Sequence edits in a nanobody designed against RNA pyrophosphohydrolase

The target is RNA pyrophosphohydrolase from Alphaproteobacteria, possibly a single domain of the protein. The site spans helix, strand and loop segments, with a hydrophobic patch bordered by charged residues. All structures and binding outcomes described here are computed predictions, and none comes from an assay.

Target sequence: MIAAADSPPKGYRLGAGVMVVNGAGLAFVAERSDAPGAWQMPQGGLSHGESPEEAAYRELEEETGITSVERLAEVPGWLTYDFPAEVAAGRWKGKWRGQSQRWFLARFTGPEDEIDLGKADAEFRDWRWVDVGIVPDLIIAWKQPLYHTVVQHFLPIIRTVTDSPSAHS

Starting nanobody sequence: QVQLQESGGGLVQSGGSLRLSCAASRNIISGAIMGWYRQAPGNQRELVASIFSRGGISYVDSVKGRFTISRDIAENTVYLQMNSLNPEDTAVYYCKGVLLSSGTATAYWGKGTQVTVSS

Backbone model:
Amino acid sequence: MIAAADSPPKGYRLGAGVMVVNGAGLAFVAERSDAPGAWQMPQGGLSHGESPEEAAYRELEEETGITSVERLAEVPGWLTYDFPAEVAAGRWKGKWRGQSQRWFLARFTGPEDEIDLGKADAEFRDWRWVDVGIVPDLIIAWKQPLYHTVVQHFLPIIRTVTDSPSAHS
Amino acid sequence: QVQLQESGGGLVQSGGSLRLSCAASRNIISGAIMGWYRQAPGNQRELVASIFSRGGISYVDSVKGRFTISRDIAENTVYLQMNSLNPEDTAVYYCKGVLLSSGTATAYWGKGTQVTVSS
């Protein structure tokens, strides 16, 4: 579990992510191209002048082709985690201690053929719908506390919208 | 139905080593995400190490360099070699398997094995 903060701490790369759920309340996860067998939800860094919510939906479209969503919720505050030392030194050349991210919940409202991971330089190599509660189990170890926090926050909300009474069935 | 059974726990002095085993009742290791978790008294269960279906491995920082996760697909078993143990490693250790199938994912837990590290 990771505590949320009102502002992102200094020295962290700013980003955003999105949990996308379908009408059955299952979460979208995608298999990482750079770590086959590991999965995650769409996420990425903020561009200059971009709000976290703008970044979340831009990254969602870029990585998965998904654009047909209804925004449901947001984790209040910034979720911050450190990179492992070798990730910080290698990929980021010591620039960032870790990431500080805002997280959003959205419901997929489009047809499944909208999902398109792309071909060249694809971030993800496969995708699935899974039970929300299992999502943290699919993630690399050092991100799992972040995912537990996101799931803990969103799972009650997902249950509420999935259990909406049928008016006409 | 998949059952997971841990073994190899026990009492060990600080600085010592233990090797935990997790045997699966069905031949699932090559297609599953396998993980070791631990729970100390009064704490939540926490991930220690994972081995993914294609063989990739990740650790939490507190055990990196001291613990090694591995698997033997032919024996349908996952291992955790624990070296340089300290009293903070005292916990019940659980094996978890996550099997991805068409349209779903299912988690299986072992019953746990006690590891106690004396000062």
């Amino acid at each position: 579990m990771i505590a949320a903060a009102d502002s992102p701490p200094k020295g962290y790369r700013l980003g955003a992510g999105v949990m996308v759920v379908n009408g059955a309340g299952l979460a979208f996860v995608a298999e990482r191209s750079d770590a086959p067998g590991a999965w995650q939800m769409p996420q990425g860094g903020l561009s200059h002048g971009e709000s976290p919510e703008e970044a979340a939906y831009r990254e969602l479209e870029e990585e998965t082709g998904i654009t047909s969503v209804e925004r449901l919720a947001e984790v209040p505050g910034w979720l911050t985690y450190d990179f492992p030392a070798e990730v910080a030194a290698g990929r980021w050349k010591g620039k960032w201690r870790g990431q500080s991210q805002r997280w959003f919940l959205a419901r997929f409202t489009g047809p499944e053929d909208e999902i398109d991971l792309g071909k060249a330089d694809a971030e993800f190599r496969d995708w699935r719908w899974v039970d929300v509660g299992i999502v943290p189990d699919l993630i690399i170890a050092w991100k799992q506390p972040l995912y537990h926090t996101v799931v803990q926050h969103f799972l009650p909300i997902i249950r509420t919208v999935t259990d909406s009474p049928s008016a006409h069935s | 139905q998949v059952q997971l059974q841990e073994s190899g726990g026990g009492l060990v002095q600080s600085g010592g080593s233990l090797r935990l085993s997790c045997a699966a009742s069905r031949n699932i290791i090559s297609g599953a995400i396998m993980g070791w978790y631990r729970q100390a008294p009064g704490n939540q269960r926490e991930l220690v190490a994972s081995i993914f279906s294609r063989g990739g491995i990740s650790y939490v920082d507190s055990v990196k360099g001291r613990f090694t996760i591995s698997r033997d697909i032919a024996e349908n078993t996952v291992y955790l070699q624990m070296n340089s143990l300290n009293p903070e490693d005292t916990a019940v250790y659980y094996c978890k398997g996550v099997l991805l199938s068409s349209g779903t994912a299912t988690a299986y837990w072992g019953k746990g094995t006690q590891v106690t590290v004396s000062s």

Numbering is sequential along each chain and follows no antibody scheme. Initially, binder Phe52 lies against target Gly37, Ala38, Ile139 and Ile140, while binder Tyr37 and Lys96 make polar contacts with target Asp137. Each candidate is built on and compared with the best design so far, called the parent sequence.

Candidate 1 carries p.Arg54Lys/p.Ser58Gly/p.Ala107Val. In CDR2, Arg54 forms a salt bridge with target Glu31, and Ser58 touches target Ile140 and hydrogen-bonds to the Ala141 backbone. CDR3 Ala107 grazes target Ile134 and Asp137. The combination is predicted to be very harmful. No reliable pose emerges, so loss of the serine hydrogen bond is only a possible cause.

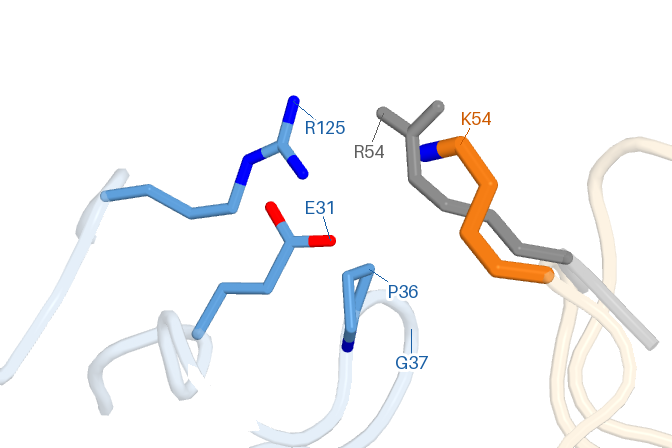
The p.Arg54Lys edit near target Glu31, Pro36, Gly37 and Arg125, with the old side chain gray, the new one orange and target residues blue. Only one of the repeated predictions is pictured each time, with dashes for its possible hydrogen bonds; the text goes by what most predictions agree on, which may be fewer bonds.

In candidate 2, p.Ser53Tyr/p.Arg54Asn/p.Ser102Gly replaces the same arginine and two serines, which skim target Gly37 from CDR2 and target Arg128 from CDR3. This too is predicted to be very harmful, and the binder cannot be placed with confidence. Neutral asparagine cannot keep the salt bridge, which may contribute.

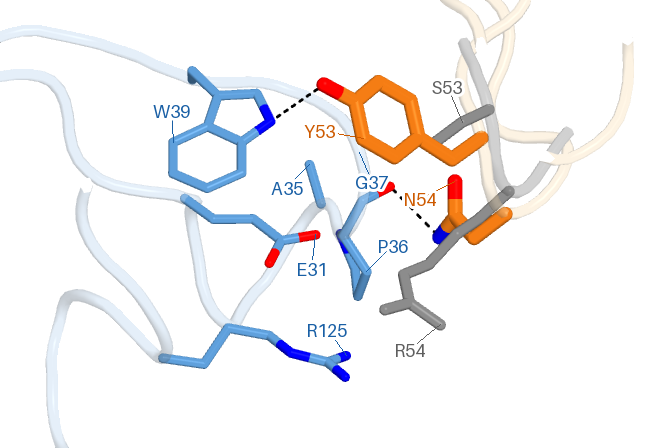
The p.Ser53Tyr/p.Arg54Asn edits near target Glu31, Pro36, Gly37 and Trp39.

Candidate 3, p.Arg54Lys/p.Leu100Pro/p.Gly103Leu, changes that arginine and two CDR3 residues. Leu100 rests on target Trp39, Arg128 and Leu138, whereas Gly103 hardly reaches target Trp129. The predicted effect is strongly harmful. There is no dependable pose, but proline could both remove hydrophobic contact and distort the loop.

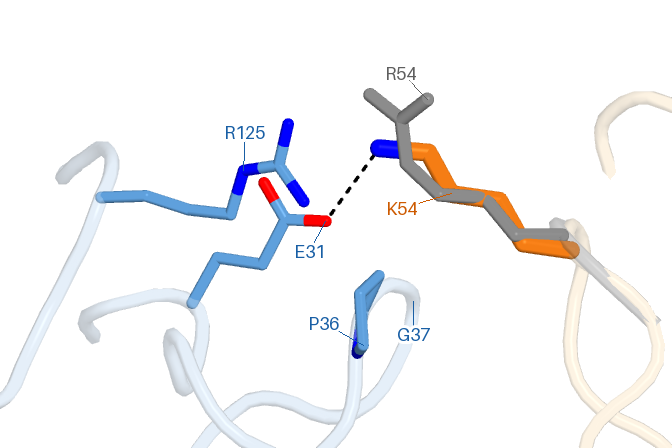
The p.Arg54Lys edit beside target Glu31, Pro36, Gly37 and Arg125.

Candidate 4 combines p.Arg54Lys/p.Ser58Thr/p.Ser101Arg, altering both polar CDR2 contacts and a CDR3 serine whose backbone hydrogen-bonds to target Arg128. It is predicted to be harmful. All three new residues retain the old contacts, which therefore do not explain the decline.

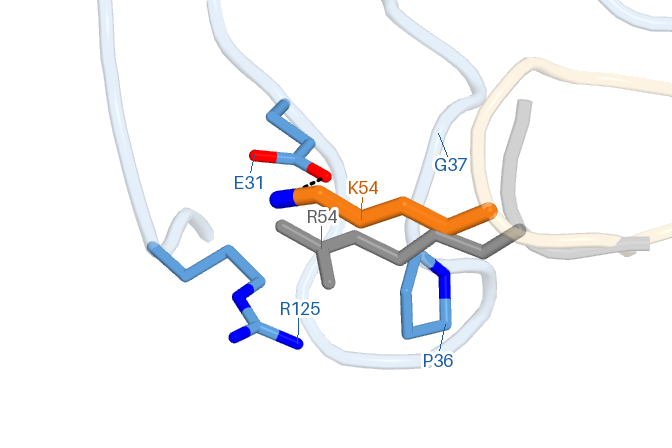
Target Glu31, Pro36, Gly37 and Arg125 around p.Arg54Lys.

Candidate 5 is p.Ile33Leu/p.Lys96Arg/p.Val98Phe. CDR1 Ile33 contacts target Leu138, while in CDR3, Lys96 forms a salt bridge with target Asp137 and Val98 meets target Ile134 and Asp137. Together the edits are predicted to be very harmful. No reliable pose results; these positions may have little room for larger or differently branched side chains.

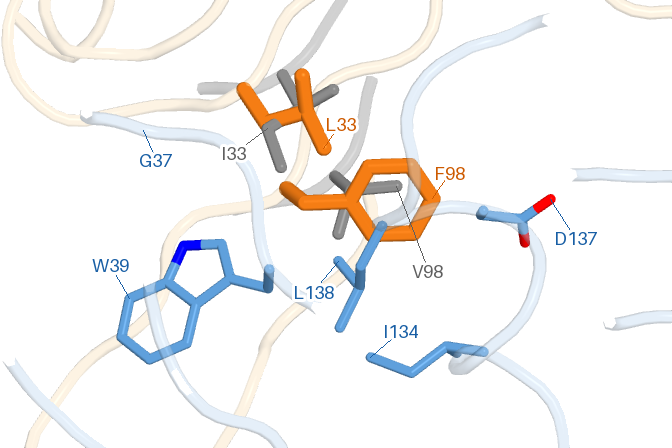
The p.Ile33Leu/p.Val98Phe edits near target Trp39, Ile134, Asp137 and Leu138.

Candidate 6 makes one edit, p.Ala105Thr, where CDR3 lies against target Ile134. It is predicted to be helpful and becomes the parent sequence. Threonine keeps the same partner, and its extra bulk may fill the space better.

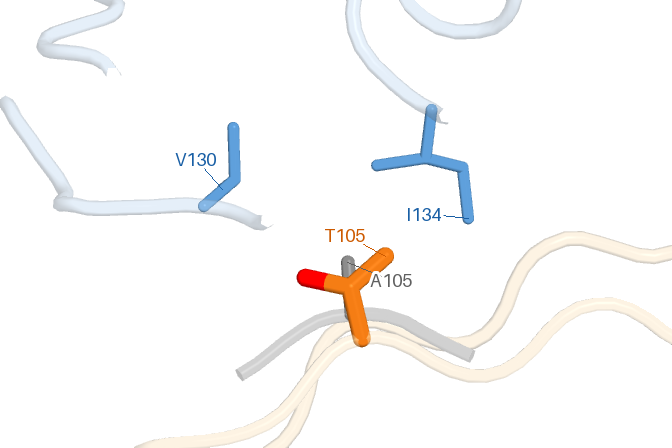
The p.Ala105Thr edit beside target Val130 and Ile134.

Candidate 7 carries p.Arg54Lys/p.Tyr59Asn/p.Thr104Gly. Binder Arg54 pairs with target Glu31 and lies along Pro36 and Gly37; CDR2 Tyr59 and CDR3 Thr104 only brush target Ala141 and Arg128, respectively. The set is predicted to be helpful, and all three edits are carried forward. Lysine preserves the salt bridge and the other two positions remain marginal, leaving the gain unexplained. Lysine at 54 is evidently acceptable here, suggesting that its companion edits mattered in the earlier losses.

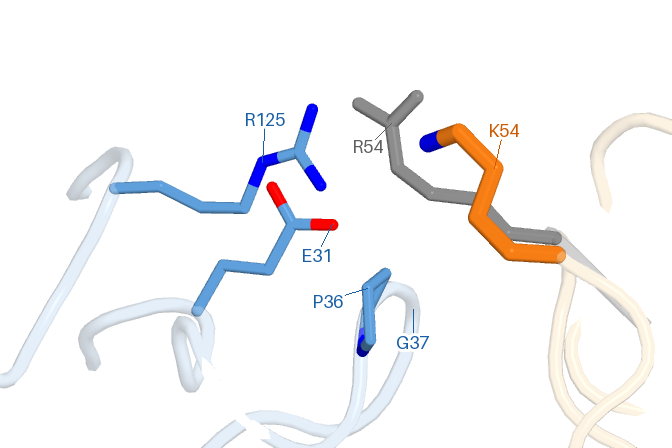
The p.Arg54Lys edit with target Glu31, Pro36, Gly37 and Arg125.

In candidate 8, p.Gly56Leu/p.Ser101Arg/p.Ser102Arg replaces a CDR2 glycine with no stable contact and the two CDR3 serines next to target Arg128. Predicted to be helpful, it becomes the parent sequence. Binder Leu56 reaches target Ala35, and binder Arg102 forms a salt bridge with target Asp126 while lying against the like-charged Arg128. Position 101 loses its backbone hydrogen bond. The new packing and charge pair plausibly outweigh these costs, though no edit is isolated.

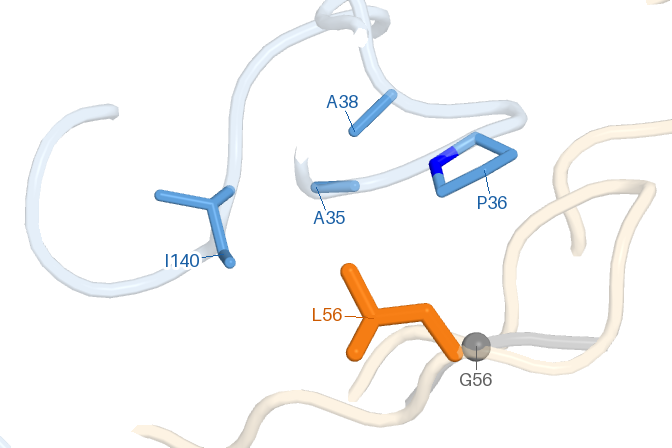
The p.Gly56Leu edit near target Ala35, Pro36, Ala38 and Ile140.

Candidate 9, p.Thr105Ser, trims the threonine that contacts target Ile134. The edit is predicted to be harmless, with no clear gain, and is not kept. Serine touches target Val130 and Ile134 and hydrogen-bonds to Asp131, suggesting that either small hydroxyl-bearing residue suits this position.

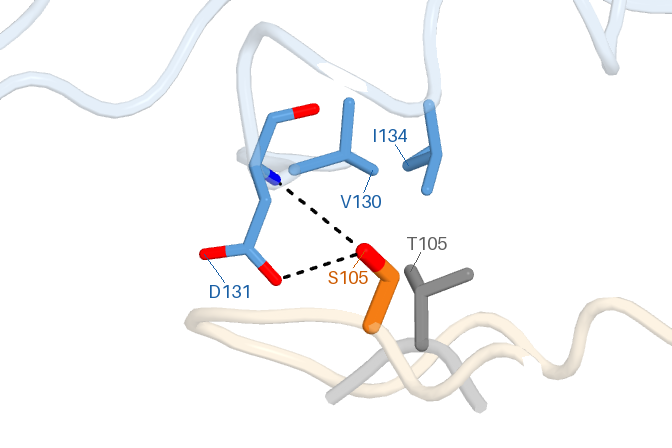
The p.Thr105Ser edit beside target Val130, Asp131 and Ile134.

In candidate 10, p.Asn59Phe changes a CDR2 residue that skims target Ala141 and Trp142. This is also predicted to be harmless, and the parent sequence stands. Phenylalanine makes equally faint contact, so the position probably contributes little.

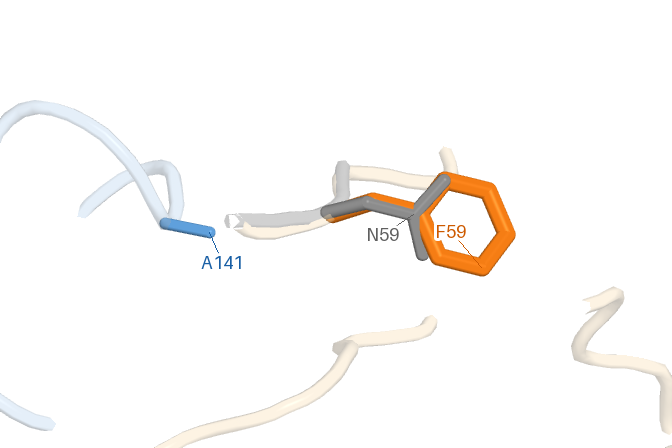
The p.Asn59Phe edit near target Ala141.

Candidate 11 applies p.Ile33Thr to the CDR1 contact with target Leu138. The change is predicted to be very harmful. Threonine only grazes target Gly37, Asp137 and Leu138, and binder Ser58 and Leu100 lose contact with target Trp142 and Arg128, respectively. The larger, nonpolar isoleucine appears to help seat the neighboring loops.

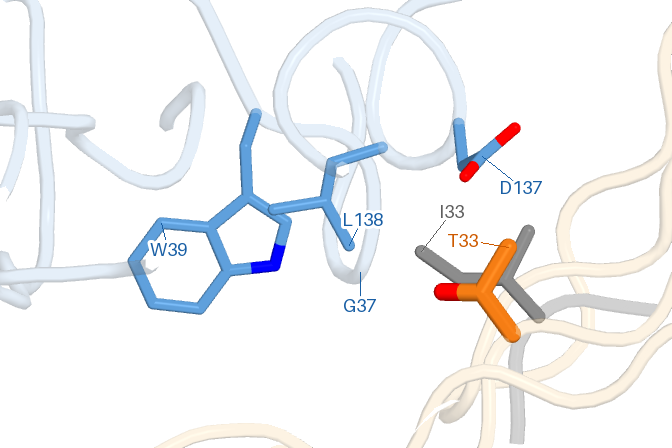
The p.Ile33Thr edit among target Gly37, Trp39, Asp137 and Leu138.

Candidate 12 is p.Leu56Phe/p.Val98Leu/p.Arg101Asp. The leucine touches target Ala35, the valine meets Ile134 and Asp137, and the arginine brushes Arg128. A strongly harmful effect is predicted. Phenylalanine adds contact with target Ile140, but aspartate has no stable partner and position 98 loses target Ile134. Target Asp137 also loses its hydrogen bond from binder Tyr37 and its packing with binder Lys96. Crowding at 98 would fit both this result and candidate 5, although neither isolates it.

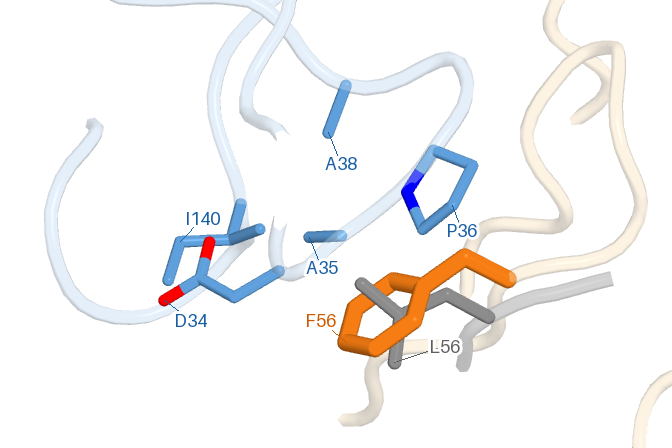
The p.Leu56Phe edit near target Ala35, Pro36, Ala38 and Ile140.

Candidate 13 introduces p.Gly103Tyr at a CDR3 position with no stable target contact. It is predicted to be helpful and is adopted as the parent sequence. Tyrosine lies against target Glu112 and Trp129 and hydrogen-bonds to the glutamate. Binder Arg102 gains contact with target Trp127 and a backbone hydrogen bond with Trp129, although some packing on target Asp137 and Trp142 is lost. The ring probably anchors CDR3 alongside the target strand.

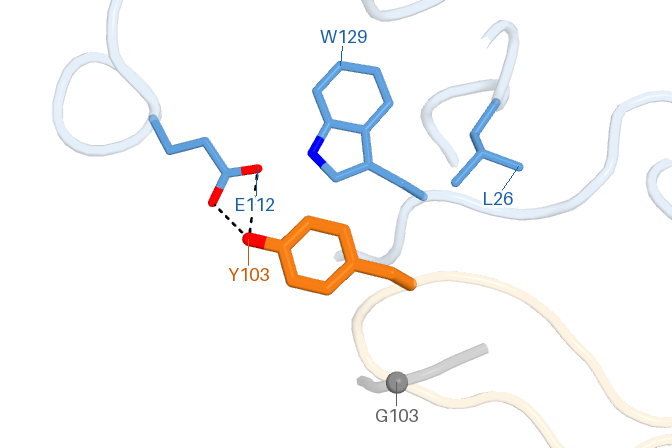
The p.Gly103Tyr edit near target Leu26, Glu112 and Trp129, with the old binder overlaid on the new pose.

Candidate 14, p.Ser58Met, replaces the CDR2 serine that touches target Ile140 and bonds to the Ala141 backbone. It is predicted to be very harmful. Methionine contacts target Ile140 and Trp142 but lacks the hydroxyl, and added bulk apparently cannot replace the hydrogen bond.

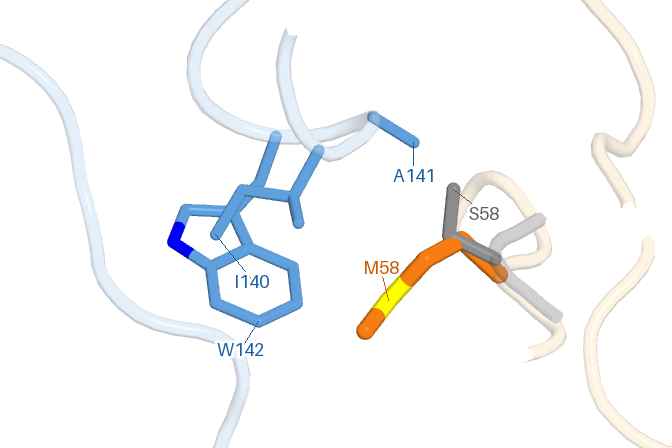
The p.Ser58Met edit beside target Ile140, Ala141 and Trp142.

In candidate 15, p.Tyr103Ser exchanges the residue lying against target Glu112 and Trp129. The predicted effect is harmful. Serine finds no lasting partner, and binder Arg102 and Gly104 lose their backbone hydrogen bonds with target Trp129. A hydroxyl seems insufficient without the reach and surface of the ring.

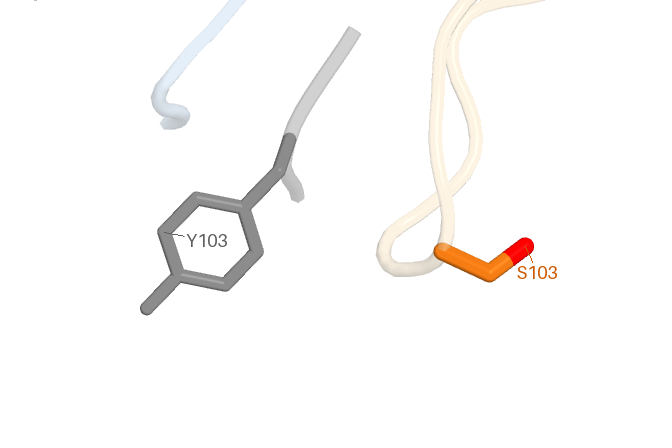
The p.Tyr103Ser edit, with the old binder overlaid on the new pose.

Candidate 16, p.Arg101Tyr/p.Tyr103Leu/p.Ala107Arg, changes the same tyrosine, an arginine that skims target Arg128 and Trp129, and an alanine that skims target Ile134. The set is predicted to be very harmful. Binder Arg107 gains contacts, including a salt bridge with target Asp137, but binder Tyr37 loses its bond to that aspartate. In CDR3, Leu103 makes no stable contact and Leu100 loses some packing. Removal of the tyrosine at 103 and competition for the aspartate may both contribute.

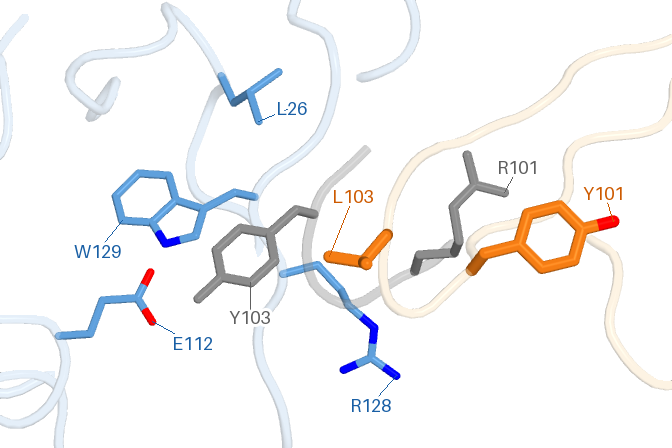
The p.Arg101Tyr/p.Tyr103Leu edits near target Leu26, Glu112, Arg128 and Trp129.

Candidate 17 carries p.Leu56Trp/p.Leu100Ile/p.Thr105Lys. In the parent sequence, Leu56 touches target Ala35, and Leu100 rests on target Trp39, Arg128, Val130 and Leu138. Binder Thr105 now contacts target Val130 and Ile134 and hydrogen-bonds to Asp131. These edits are predicted to be very harmful. Tryptophan keeps its partner, but isoleucine loses target Val130 and lysine makes no stable contact. The pose shifts, and hydrogen bonds to target Glu112 and Trp129 disappear. Altered branching at 100 or the long charged chain at 105 may dislodge CDR3.

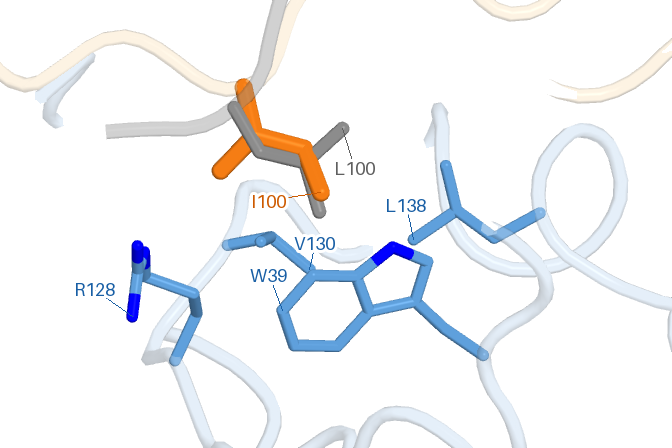
The p.Leu100Ile edit among target Trp39, Arg128, Val130 and Leu138.

The best design is candidate 13, which has a confidently modelled interface and is predicted to be far better than the start. It carries p.Arg54Lys/p.Gly56Leu/p.Tyr59Asn/p.Ser101Arg/p.Ser102Arg/p.Gly103Tyr/p.Thr104Gly/p.Ala105Thr.

Final nanobody sequence: QVQLQESGGGLVQSGGSLRLSCAASRNIISGAIMGWYRQAPGNQRELVASIFSKGLISNVDSVKGRFTISRDIAENTVYLQMNSLNPEDTAVYYCKGVLLRRYGTTAYWGKGTQVTVSS

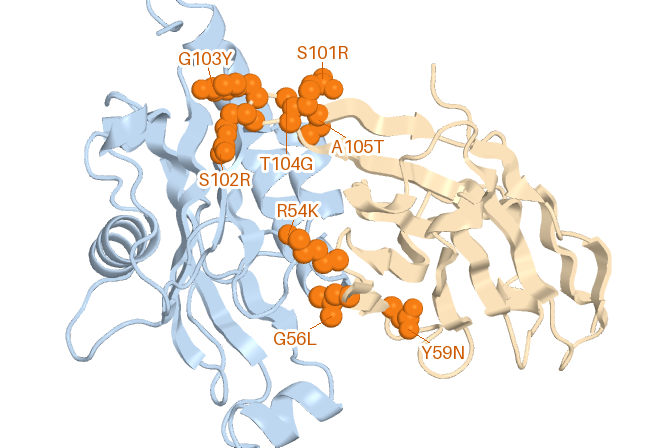
The whole final complex, with the target pale blue, the binder pale orange and side chains that differ from the start as orange spheres.

Against this target, the predictions favor closely fitted nonpolar side chains at binder Ile33, Phe52, Val98 and Leu100, covering the patch around target Trp39, Ile134, Leu138 and Ile140. They also favor CDR3 backbone pairing with target Trp129, supported by tyrosine at binder position 103 and threonine or serine at 105. Serine at binder position 58 supplies a short hydrogen-bonding side chain for the target Ala141 backbone. Single edits support the preferences at 33, 58, 103 and 105; the rest are inferred from contacts or combined edits.

Around this core, the favored design matches binder Lys54, Lys64, Lys96 and Arg102 to target Glu31, Glu86, Asp137 and Asp126, respectively. It also keeps binder Tyr37 bonded to target Asp137 and places binder Leu56 against target Ala35, while binder position 59 appears permissive. The predictions argue against a smaller polar residue at binder position 33, a long nonpolar one at 58 and removal of the ring at 103. Less certainly, they disfavor enlarging 98, reshaping 100 or placing long cationic side chains at 105 or 107.